# A nanobody at the tryptophan site of Immunity protein 50

A tryptophan flanked by acidic side chains marked the site on this target, Immunity protein 50 of a polymorphic toxin system from Actinomycetes. The binder was a nanobody of 116 residues. Nothing was measured in a laboratory: every structure and outcome here was computed.

Target sequence: MGNYTTIPGFESVYLEDSWVLGIRAEPEHVSFEMEVVLNPSHAAYTPPVPGEQYCYRRAVIRFDRVEALSWTGQGVVLPAVDATGVQDFGSIDRFEAGPGEYVLEGDFGRVGIKSSGPTLELLS

Starting nanobody: QLQLVESGGGLVQAGGSMRLSCAASGTFRPRSQGWHRQAPGKQRELVAKIKHHGTYYDDSVKGRFTISRDNTKNTVYLQMNSLKVEDTAVYYCAAEIHRPNGYLYWGQGTQVTVSS

Predicted starting complex, target first:
Amino acid sequence: MGNYTTIPGFESVYLEDSWVLGIRAEPEHVSFEMEVVLNPSHAAYTPPVPGEQYCYRRAVIRFDRVEALSWTGQGVVLPAVDATGVQDFGSIDRFEAGPGEYVLEGDFGRVGIKSSGPTLELLS
Amino acid sequence: QLQLVESGGGLVQAGGSMRLSCAASGTFRPRSQGWHRQAPGKQRELVAKIKHHGTYYDDSVKGRFTISRDNTKNTVYLQMNSLKVEDTAVYYCAAEIHRPNGYLYWGQGTQVTVSS
Repeated sequence: MGNYTTIPGFESVYLEDSWVLGIRAEPEHVSFEMEVVLNPSHAAYTPPVPGEQYCYRRAVIRFDRVEALSWTGQGVVLPAVDATGVQDFGSIDRFEAGPGEYVLEGDFGRVGIKSSGPTLELLS
Repeated sequence: QLQLVESGGGLVQAGGSMRLSCAASGTFRPRSQGWHRQAPGKQRELVAKIKHHGTYYDDSVKGRFTISRDNTKNTVYLQMNSLKVEDTAVYYCAAEIHRPNGYLYWGQGTQVTVSS
């Protein structure tokens, strides 16, 4: 299994300091609603907004043709809560990728996915 | 508004131990809480960080320092053992929240001085 930066579309993002806003699991699709950190090498990069550490963009990471999903720790997730009362599920602290097999870990637990490779879609 | 209150710093001999505490106020739960340190003439560096699912340590402190959290007191601790002179620094408690994006809240810092 390899680092997520080897996946097409993920070469210039930094998921370890990105924010997971939501996770949706459906029979054939799994999606992570994100605020993703863009590295300066990313084509959509702009300088960080004053007061913010990184260039952030709203995005969705989507896995399609899901054949299997395992989610360890799902029932014991303790969301983070920011100063405005808004919840999040932290960062993607580990994301390992192999052919058709993906493992993501963070405050949301451990999610194993057998699927076609993920896509990253910026929402603005 | 989040407030972080540090305690436990001071003077200690090399080889000794010290425990730092960081009490957080408010109703929110940060993504991470942790400790950074800044030695004279150096940049502030991450020492240890605790998230809901795990802990992270700088290589220079692994095996000597332990971060822990008491959720009932909303307090994070740094147990520092086998202290070395190079551990001398101001230690800052930090908490990371989503909004504003990627914002670190800082305590005022506590001095740790390790004498030979």

Numbering ran sequentially along each chain and followed no antibody scheme. The tryptophan, target Trp19, initially met Arg31 from the nanobody's CDR1 loop and Glu96 and His98 from its CDR3 loop, while CDR2 faced target Asp93 and Asp107. Each variant introduced several replacements into the best design so far and was compared with it.

## CDR1 and CDR2, from target Trp19 to Asp107

Swapping in p.Arg29His and p.Arg31Tyr left the nanobody a weaker predicted binder than the starting design. In CDR1, Arg29 had rested on target Leu78 and hydrogen-bonded to the backbone at Pro79 and Val81. Binder Arg31 had lain against target Trp19 and Gly90 while bonding to the Ser18 backbone. The rings may have lacked arginine's flexible reach, but the variant could not be placed reliably, so its contacts were unknown.

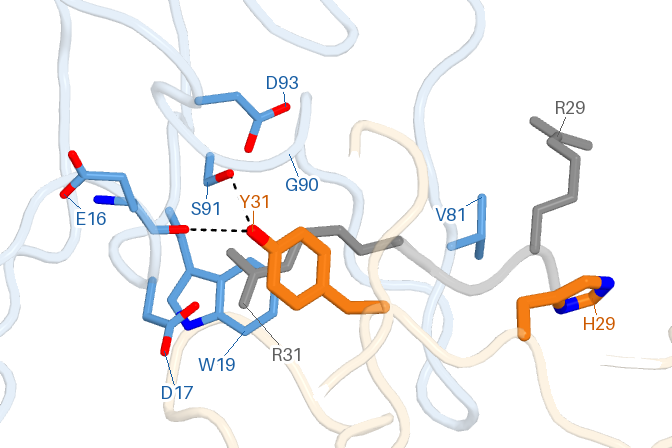
Replacements p.Arg31Tyr and p.Arg29His near target Trp19, Val81 and Gly90, with old side chains gray, new ones orange and target residues blue. Only one of the repeated predictions is pictured each time, with dashes for its possible hydrogen bonds; the text counts only contacts that most of the models share.

After p.Lys51Asn and p.His53Gln, the binder was predicted to hold the target more loosely, and the starting design was kept. In CDR2, Lys51 had formed a salt bridge with target Asp93 and a hydrogen bond with Ser91, while binder His53 had bonded to target Asp93 and Asp107. The new arrangement was uncertain, but a short, neutral asparagine could not have preserved the salt bridge.

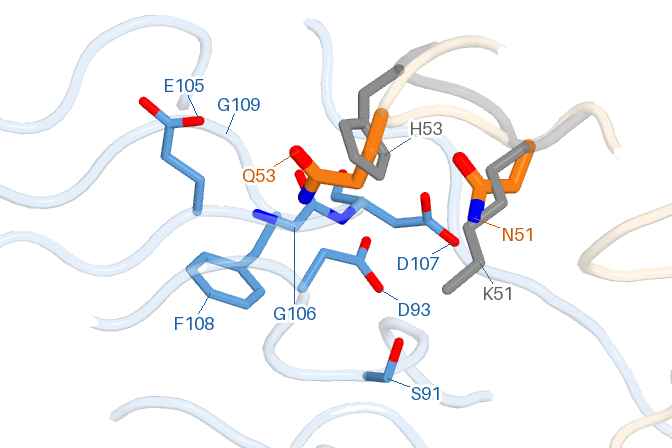
Replacements p.His53Gln and p.Lys51Asn, laid onto the earlier design's pose beside target Ser91, Asp93 and Asp107.

For the variant with p.His52Ile, p.His53Arg and p.Gly102Asn, the computed verdict was highly beneficial, making it the best design so far. In CDR2, Ile52 kept the histidine's contacts with target Leu78 and Asp107 and added Ala80. Binder Arg53 gave up its predecessor's hydrogen bonds and lay against target Asp107. In CDR3, the backbone bond from Gly102 to target Tyr56 disappeared, and the new asparagine only grazed target Glu52. Better nonpolar packing and a positive charge beside an aspartate may have outweighed the lost bonds, though no replacement could be credited alone. All three were carried forward.

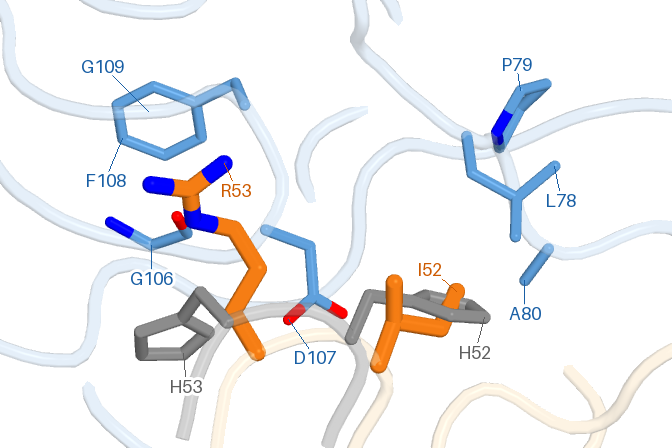
Replacements p.His53Arg and p.His52Ile near target Leu78, Ala80 and Asp107.

## Around target Trp19 and Leu78

Much weaker binding was computed for p.His98Phe, p.Arg99Leu and p.Tyr103Phe, all in CDR3. Binder His98 had touched target Trp19 and Leu21 and hydrogen-bonded to Glu35. Binder Arg99 had leaned on target Asp82, close to the like-charged Arg58, while binder Tyr103 had no lasting partner. No dependable complex emerged, but phenylalanine's inability to donate a hydrogen bond to target Glu35 was a plausible cost.

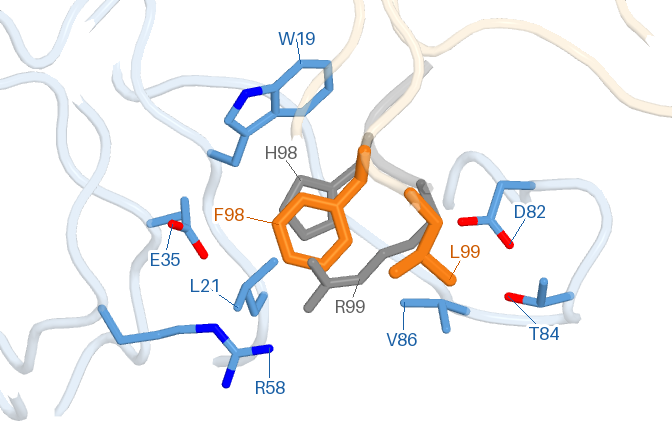
Replacements p.His98Phe and p.Arg99Leu near target Trp19, Glu35 and Asp82.

Together, p.Arg31Tyr and p.Asn102Val rendered the binder far less potent in the prediction. In the best design so far, Arg31 bonded to the target backbone at Asp17 and Ser18 as well as lying against Trp19, whereas binder Asn102 hardly reached the target. Losing the arginine therefore seemed the likelier cause, although the variant's placement was unresolved.

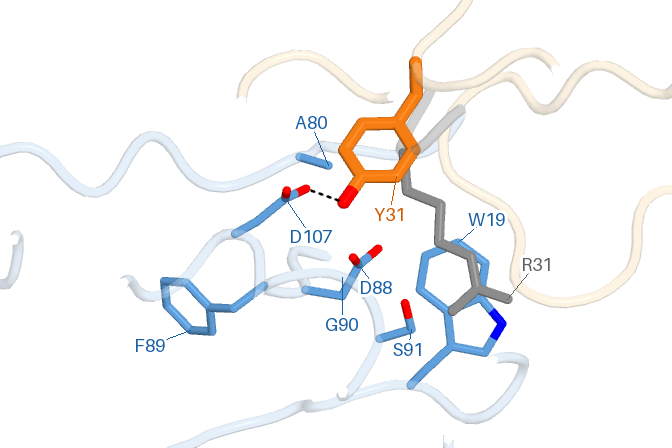
Replacement p.Arg31Tyr near target Trp19, Asp88 and Gly90.

With p.Arg31Gly and p.Tyr56Thr, the binder was expected to grip the target much worse. The nanobody's own Tyr56, in CDR2, had only brushed target Asp93. Glycine at binder position 31 left no side chain to cover target Trp19 and may also have loosened CDR1, but there was no trustworthy structure to confirm this.

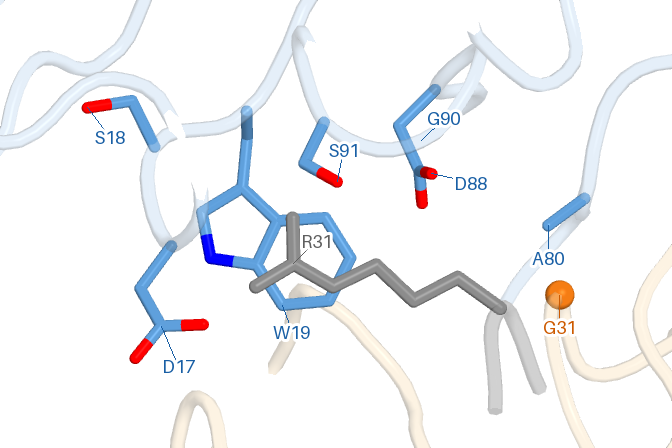
Replacement p.Arg31Gly near target Asp17, Ser18 and Trp19.

Introducing p.Phe28Gln, p.Ile52Tyr and p.Tyr103Trp made the nanobody a far weaker predicted binder. Its Phe28, in CDR1, had skimmed target Val81, Asp82 and Ala83, and its Tyr103 had made no stable contact. Binder Ile52 had been more closely engaged, and tyrosine may have been too bulky for its place beside target Leu78 and Ala80. The new contacts could not be established.

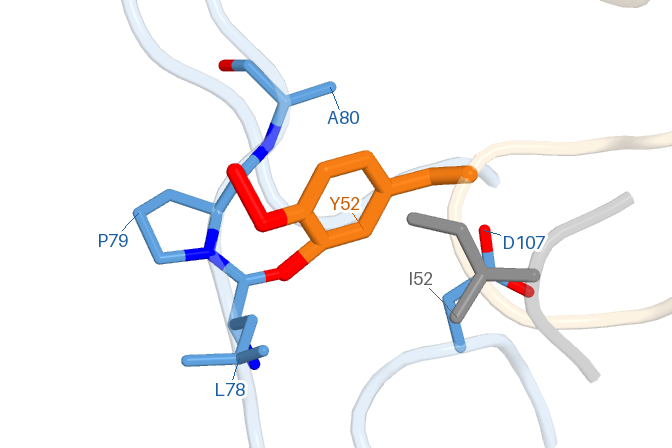
Replacement p.Ile52Tyr near target Leu78, Ala80 and Asp107.

After p.Arg31Ser and p.Arg53Lys, the modelled hold was much looser than that of the best design so far. Lysine preserved the charge that binder Arg53 had presented to target Asp107, though not its flat guanidinium group. Serine was probably too short to span target Trp19 and the nearby backbone as Arg31 had. The variant found no convincing position on the target.

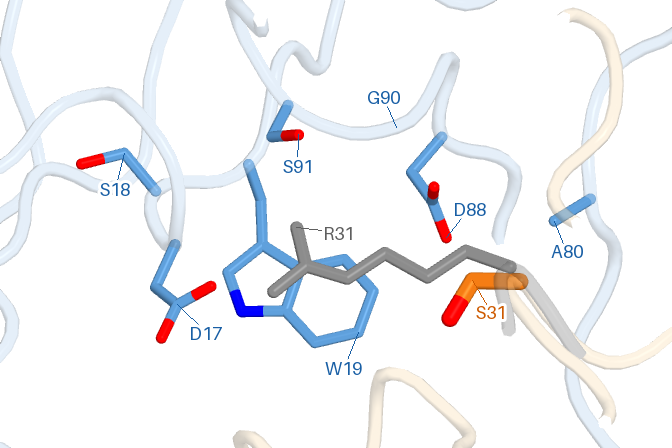
Replacement p.Arg31Ser near target Ser18, Trp19 and Gly90.

The predicted verdict on p.Arg29Asp, p.Ile97Leu and p.His98Leu was strongly detrimental. Binder Arg29 had rested on target Leu78, and binder Ile97, in CDR3, on target Asp82. With the new geometry in doubt, chemistry suggested possible costs: aspartate brought negative charge toward an acidic surface, and leucine could not reproduce the bond from binder His98 to target Glu35.

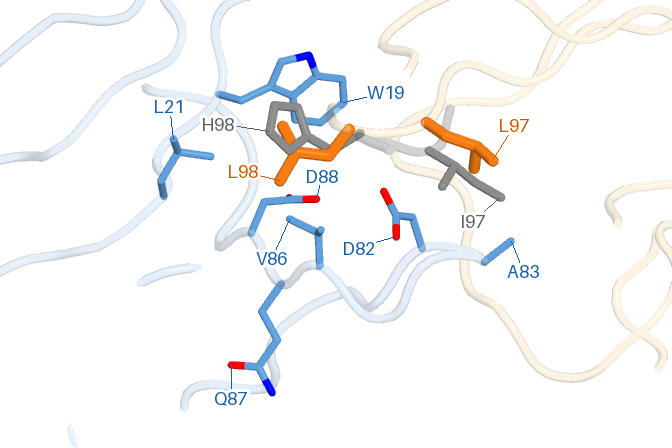
Replacements p.His98Leu and p.Ile97Leu near target Trp19, Leu21 and Asp82.

For p.Arg29Leu, p.Arg31Val and p.Arg53Lys, computed binding fell sharply. Both CDR1 arginines became nonpolar, and the side chain facing target Asp107 changed shape. Leucine might still have suited target Leu78, but valine's side chain could offer no hydrogen bond to the target backbone at Asp17 and Ser18. No reliable complex was available to check either idea.

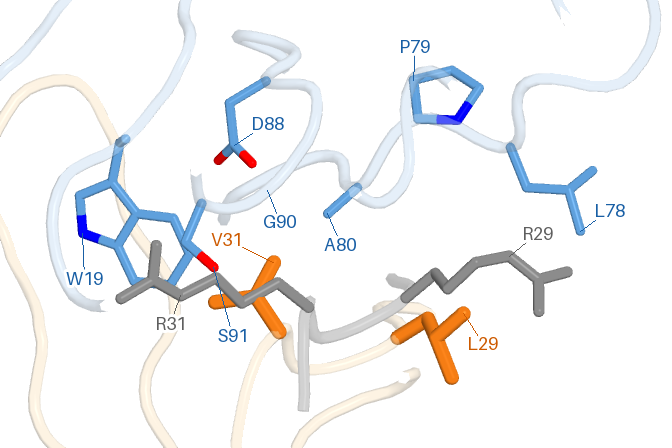
Replacements p.Arg31Val and p.Arg29Leu near target Trp19, Leu78 and Pro79.

## Facing target Asp93 and Asp82

The pair p.Lys51Ser and p.Asn101Arg rendered the nanobody a much less potent binder, as modelled. Its Asn101, in CDR3, had lightly touched target Glu52, so arginine there might have found an acidic partner. Any such benefit was perhaps outweighed by losing the links from binder Lys51 to target Ser91 and Asp93, though the variant's contacts remained undetermined.

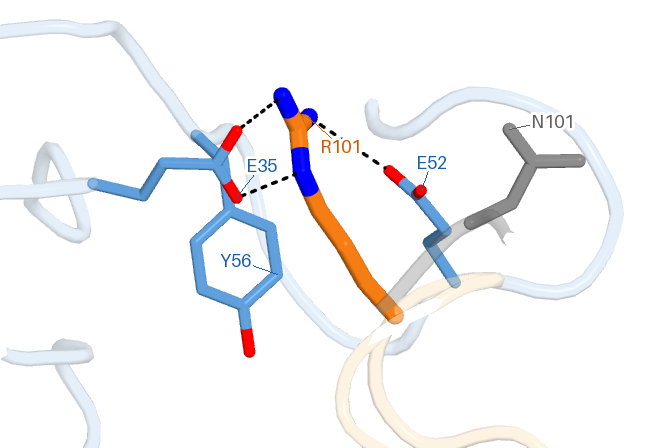
Replacement p.Asn101Arg near target Glu35, Glu52 and Tyr56.

With p.Phe28Leu, p.Arg53Asn and p.Arg99Pro, the predicted grip was far worse. Binder Phe28 had made only glancing contact, but Arg53 and Arg99 had lain against target Asp107 and Asp82, respectively. Removing positive charge beside those aspartates, or constraining CDR3 with proline, could have contributed. The complex was too uncertain to separate these possibilities.

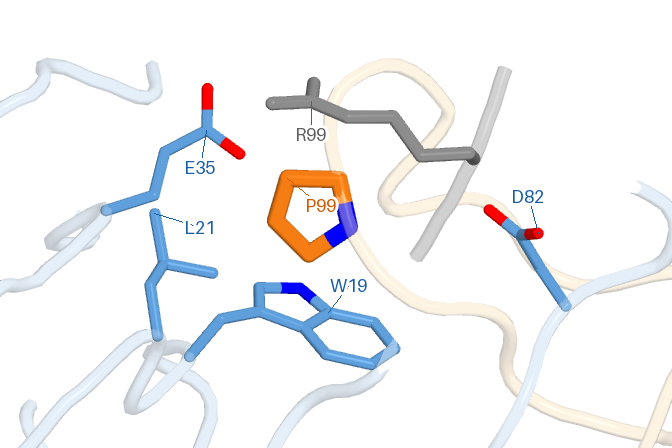
Replacement p.Arg99Pro, laid onto the earlier design's pose beside target Trp19, Glu35 and Asp82.

Swapping in p.Phe28Val and p.Arg31Ser left a much weaker predicted binder. Valine shrank a side chain that had only skirted target Val81 to Ala83, while serine again removed the arginine lying against target Trp19. No clear binding orientation emerged, but the result matched those of the earlier variants lacking Arg31.

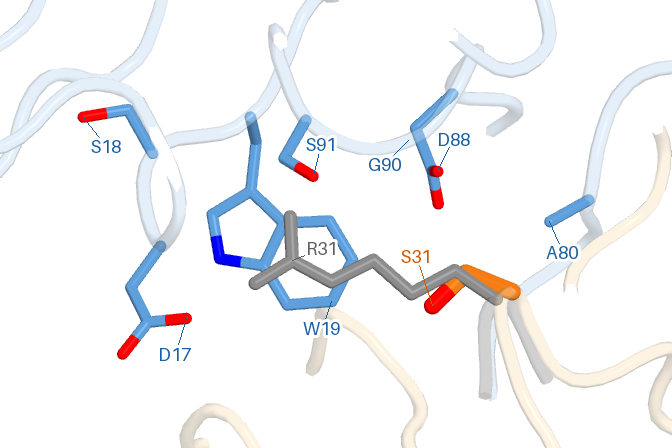
Replacement p.Arg31Ser beside target Asp17, Trp19 and Gly90.

After p.Phe28Asp, p.Arg53Tyr and p.Tyr103Ser, the binder was expected to hold on more loosely than the best design so far. Its Asp28 met target Asp82 and bonded to the Ala83 backbone. Its Tyr53 left target Asp107 for Asp93, Glu105 and Gly106, hydrogen-bonding to Glu105, while binder Ser103 stayed as unengaged as the tyrosine before it.

Elsewhere, binder Arg31 gained packing against target Asp17, binder Lys49 formed a salt bridge with that aspartate, and binder Lys51 bonded to the backbone of target Glu16. Binder Ile52, however, lost target Leu78. That loss and the departure from target Asp107 may have mattered, but given the gains, the contacts did not fully explain the decline.

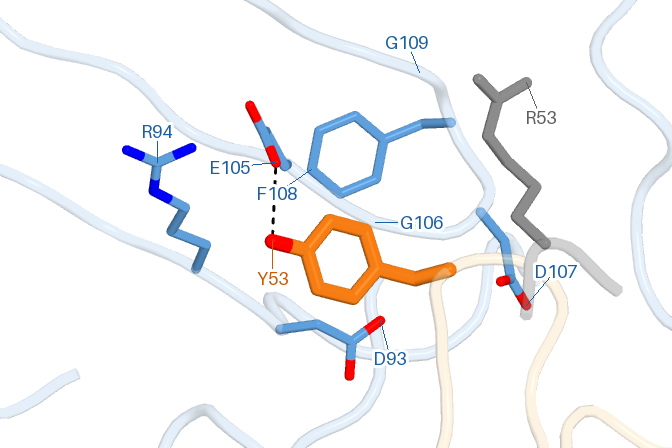
Replacement p.Arg53Tyr near target Asp93, Glu105 and Asp107.

The variant with p.Phe28Met, p.Lys51Val and p.Glu96Val was computed to be severely detrimental to binding. Binder Phe28 had been peripheral, and Glu96 had sat near target Asp17, so neutralizing it might have eased repulsion. However, the salt bridge from binder Lys51 to target Asp93 was removed too. This was a plausible cause, although the variant had no well-defined placement.

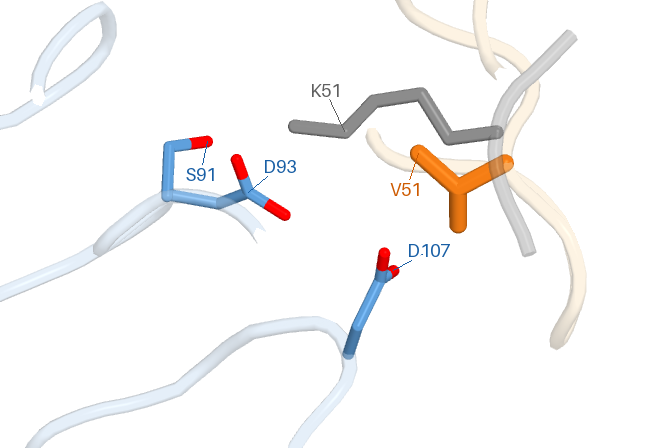
Replacement p.Lys51Val near target Ser91, Asp93 and Asp107.

## CDR3 between target Glu35 and Asp82

Far weaker binding was computed for p.Ile97Arg and p.His98Trp. Binder Ile97 had rested against target Asp82, and binder His98 had fitted beside target Trp19 and Leu21. Tryptophan retained a hydrogen-bond donor, but its larger ring system may have been unable to point it at target Glu35. The prediction did not settle where either new side chain lay.

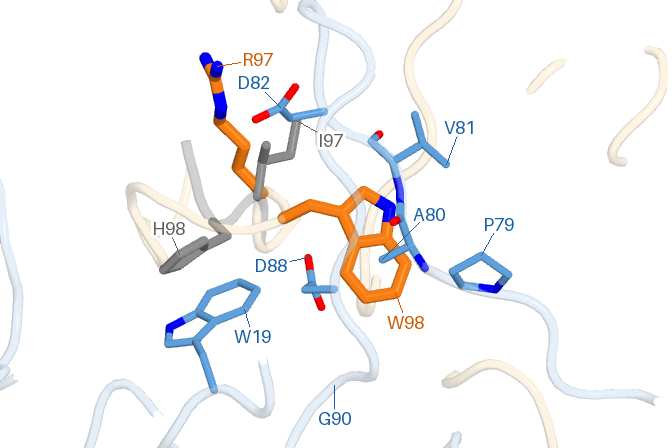
Replacements p.His98Trp and p.Ile97Arg, laid onto the earlier design's pose beside target Trp19, Asp82 and Asp88.

Combining p.Ile52Tyr, p.His98Gly and p.Asn101Tyr rendered the binder far less potent in the prediction. Glycine removed the ring that had joined target Trp19, Leu21 and Glu35, while the tyrosines added bulk at positions that had faced target Leu78 and Glu52. A gap in one place and crowding in another were possible, but no credible complex showed either.

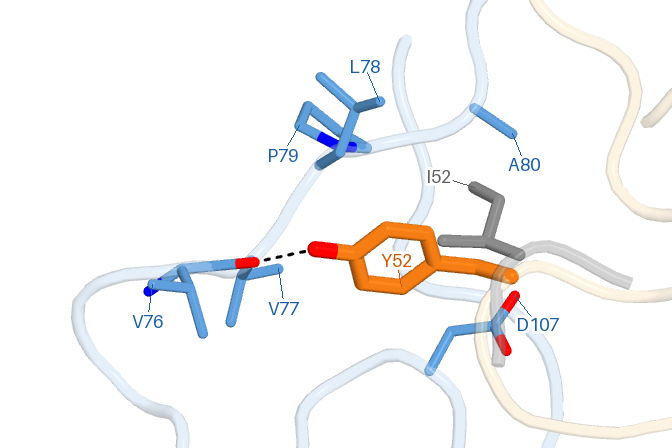
Replacement p.Ile52Tyr beside target Leu78, Pro79 and Ala80.

With p.Arg29Asp, p.Ile97Glu and p.Asn101Ser, the modelled grip was much worse. Binder Arg29 had paired its backbone with that of target Val81, binder Ile97 had touched target Asp82, and binder Asn101 had been marginal. The new contacts were unresolved, but placing carboxylates near target Asp82 probably caused repulsion.

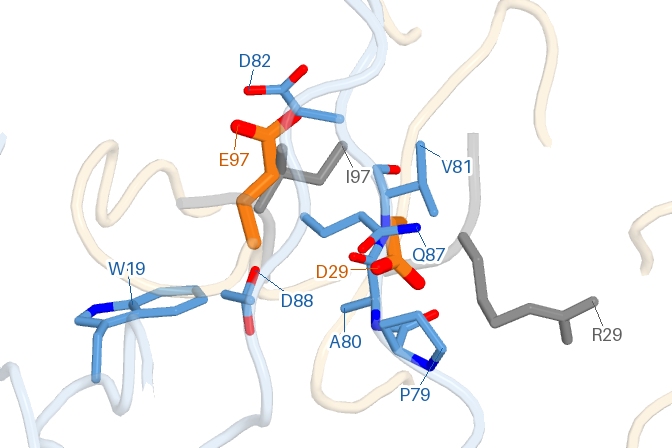
Replacements p.Arg29Asp and p.Ile97Glu, laid onto the earlier design's pose beside target Val81, Asp82 and Asp88.

Swapping in p.His98Tyr and p.Tyr103Lys left the nanobody a far stronger predicted binder, and both replacements were kept. Its Tyr98 preserved the contacts with target Trp19 and Leu21 and the hydrogen bond to Glu35, while adding packing against Glu35 and Asp82. Where binder Tyr103 had lacked a steady partner, Lys103 lay along target Trp19 and Tyr56 and formed a salt bridge with Glu35. Each new side chain combined a nonpolar body with a polar tip, which probably suited this patch of aromatic rings beside a carboxylate. Their separate contributions were unknown.

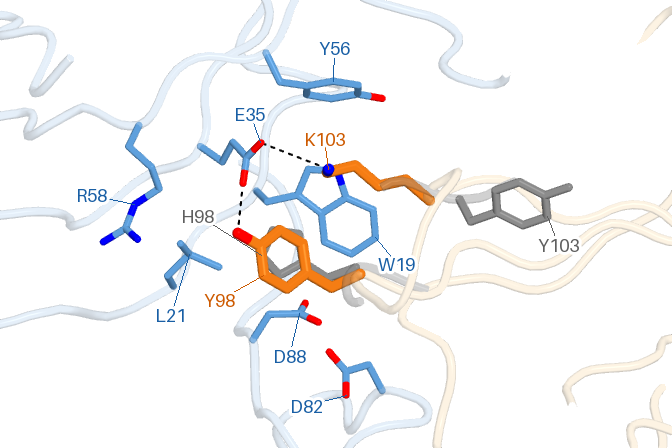
Replacements p.His98Tyr and p.Tyr103Lys near target Trp19, Glu35 and Tyr56.

## The whole interface

The best design overall carried p.His52Ile, p.His53Arg, p.His98Tyr, p.Gly102Asn and p.Tyr103Lys. Its interface was modelled with confidence, and its predicted binding was far better than the starting design's.

Final nanobody: QLQLVESGGGLVQAGGSMRLSCAASGTFRPRSQGWHRQAPGKQRELVAKIKIRGTYYDDSVKGRFTISRDNTKNTVYLQMNSLKVEDTAVYYCAAEIYRPNNKLYWGQGTQVTVSS

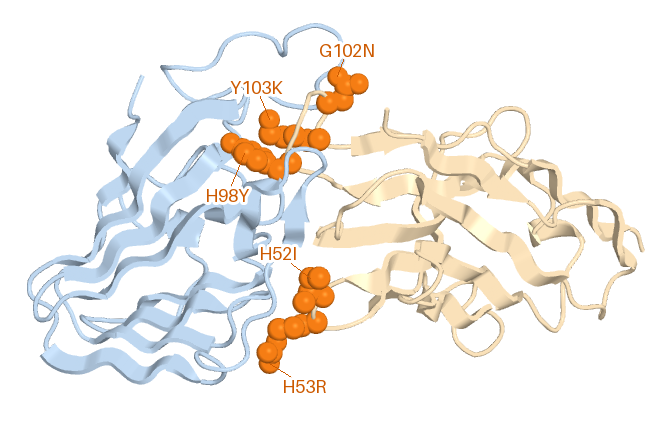
The whole final complex, with the target pale blue, the binder pale orange and side chains that differ from the start as orange spheres.

Because replacements always came in groups, the preferences at individual positions remained inferences. Around target Trp19, the predictions favored side chains able both to pack and to make polar bonds. On the binder, that meant arginine at 31 reaching the target backbone, tyrosine at 98 bonding to target Glu35, and lysine at 103 pairing with the same glutamate.

In CDR2, they favored lysine at 51 for target Ser91 and Asp93, a branched nonpolar residue at 52 for target Leu78, and arginine at 53 beside target Asp107. Binder Arg29, Ile97 and Arg99 completed the interface along the target stretch from Leu78 to Ala83.

The predictions disfavored variants that gave up binder Arg31 or Lys51, put tyrosine at 52, or placed phenylalanine, leucine, glycine or tryptophan at 98. They also went against those with acidic residues at binder positions 28, 29 or 97, all facing a target surface already rich in negative charge.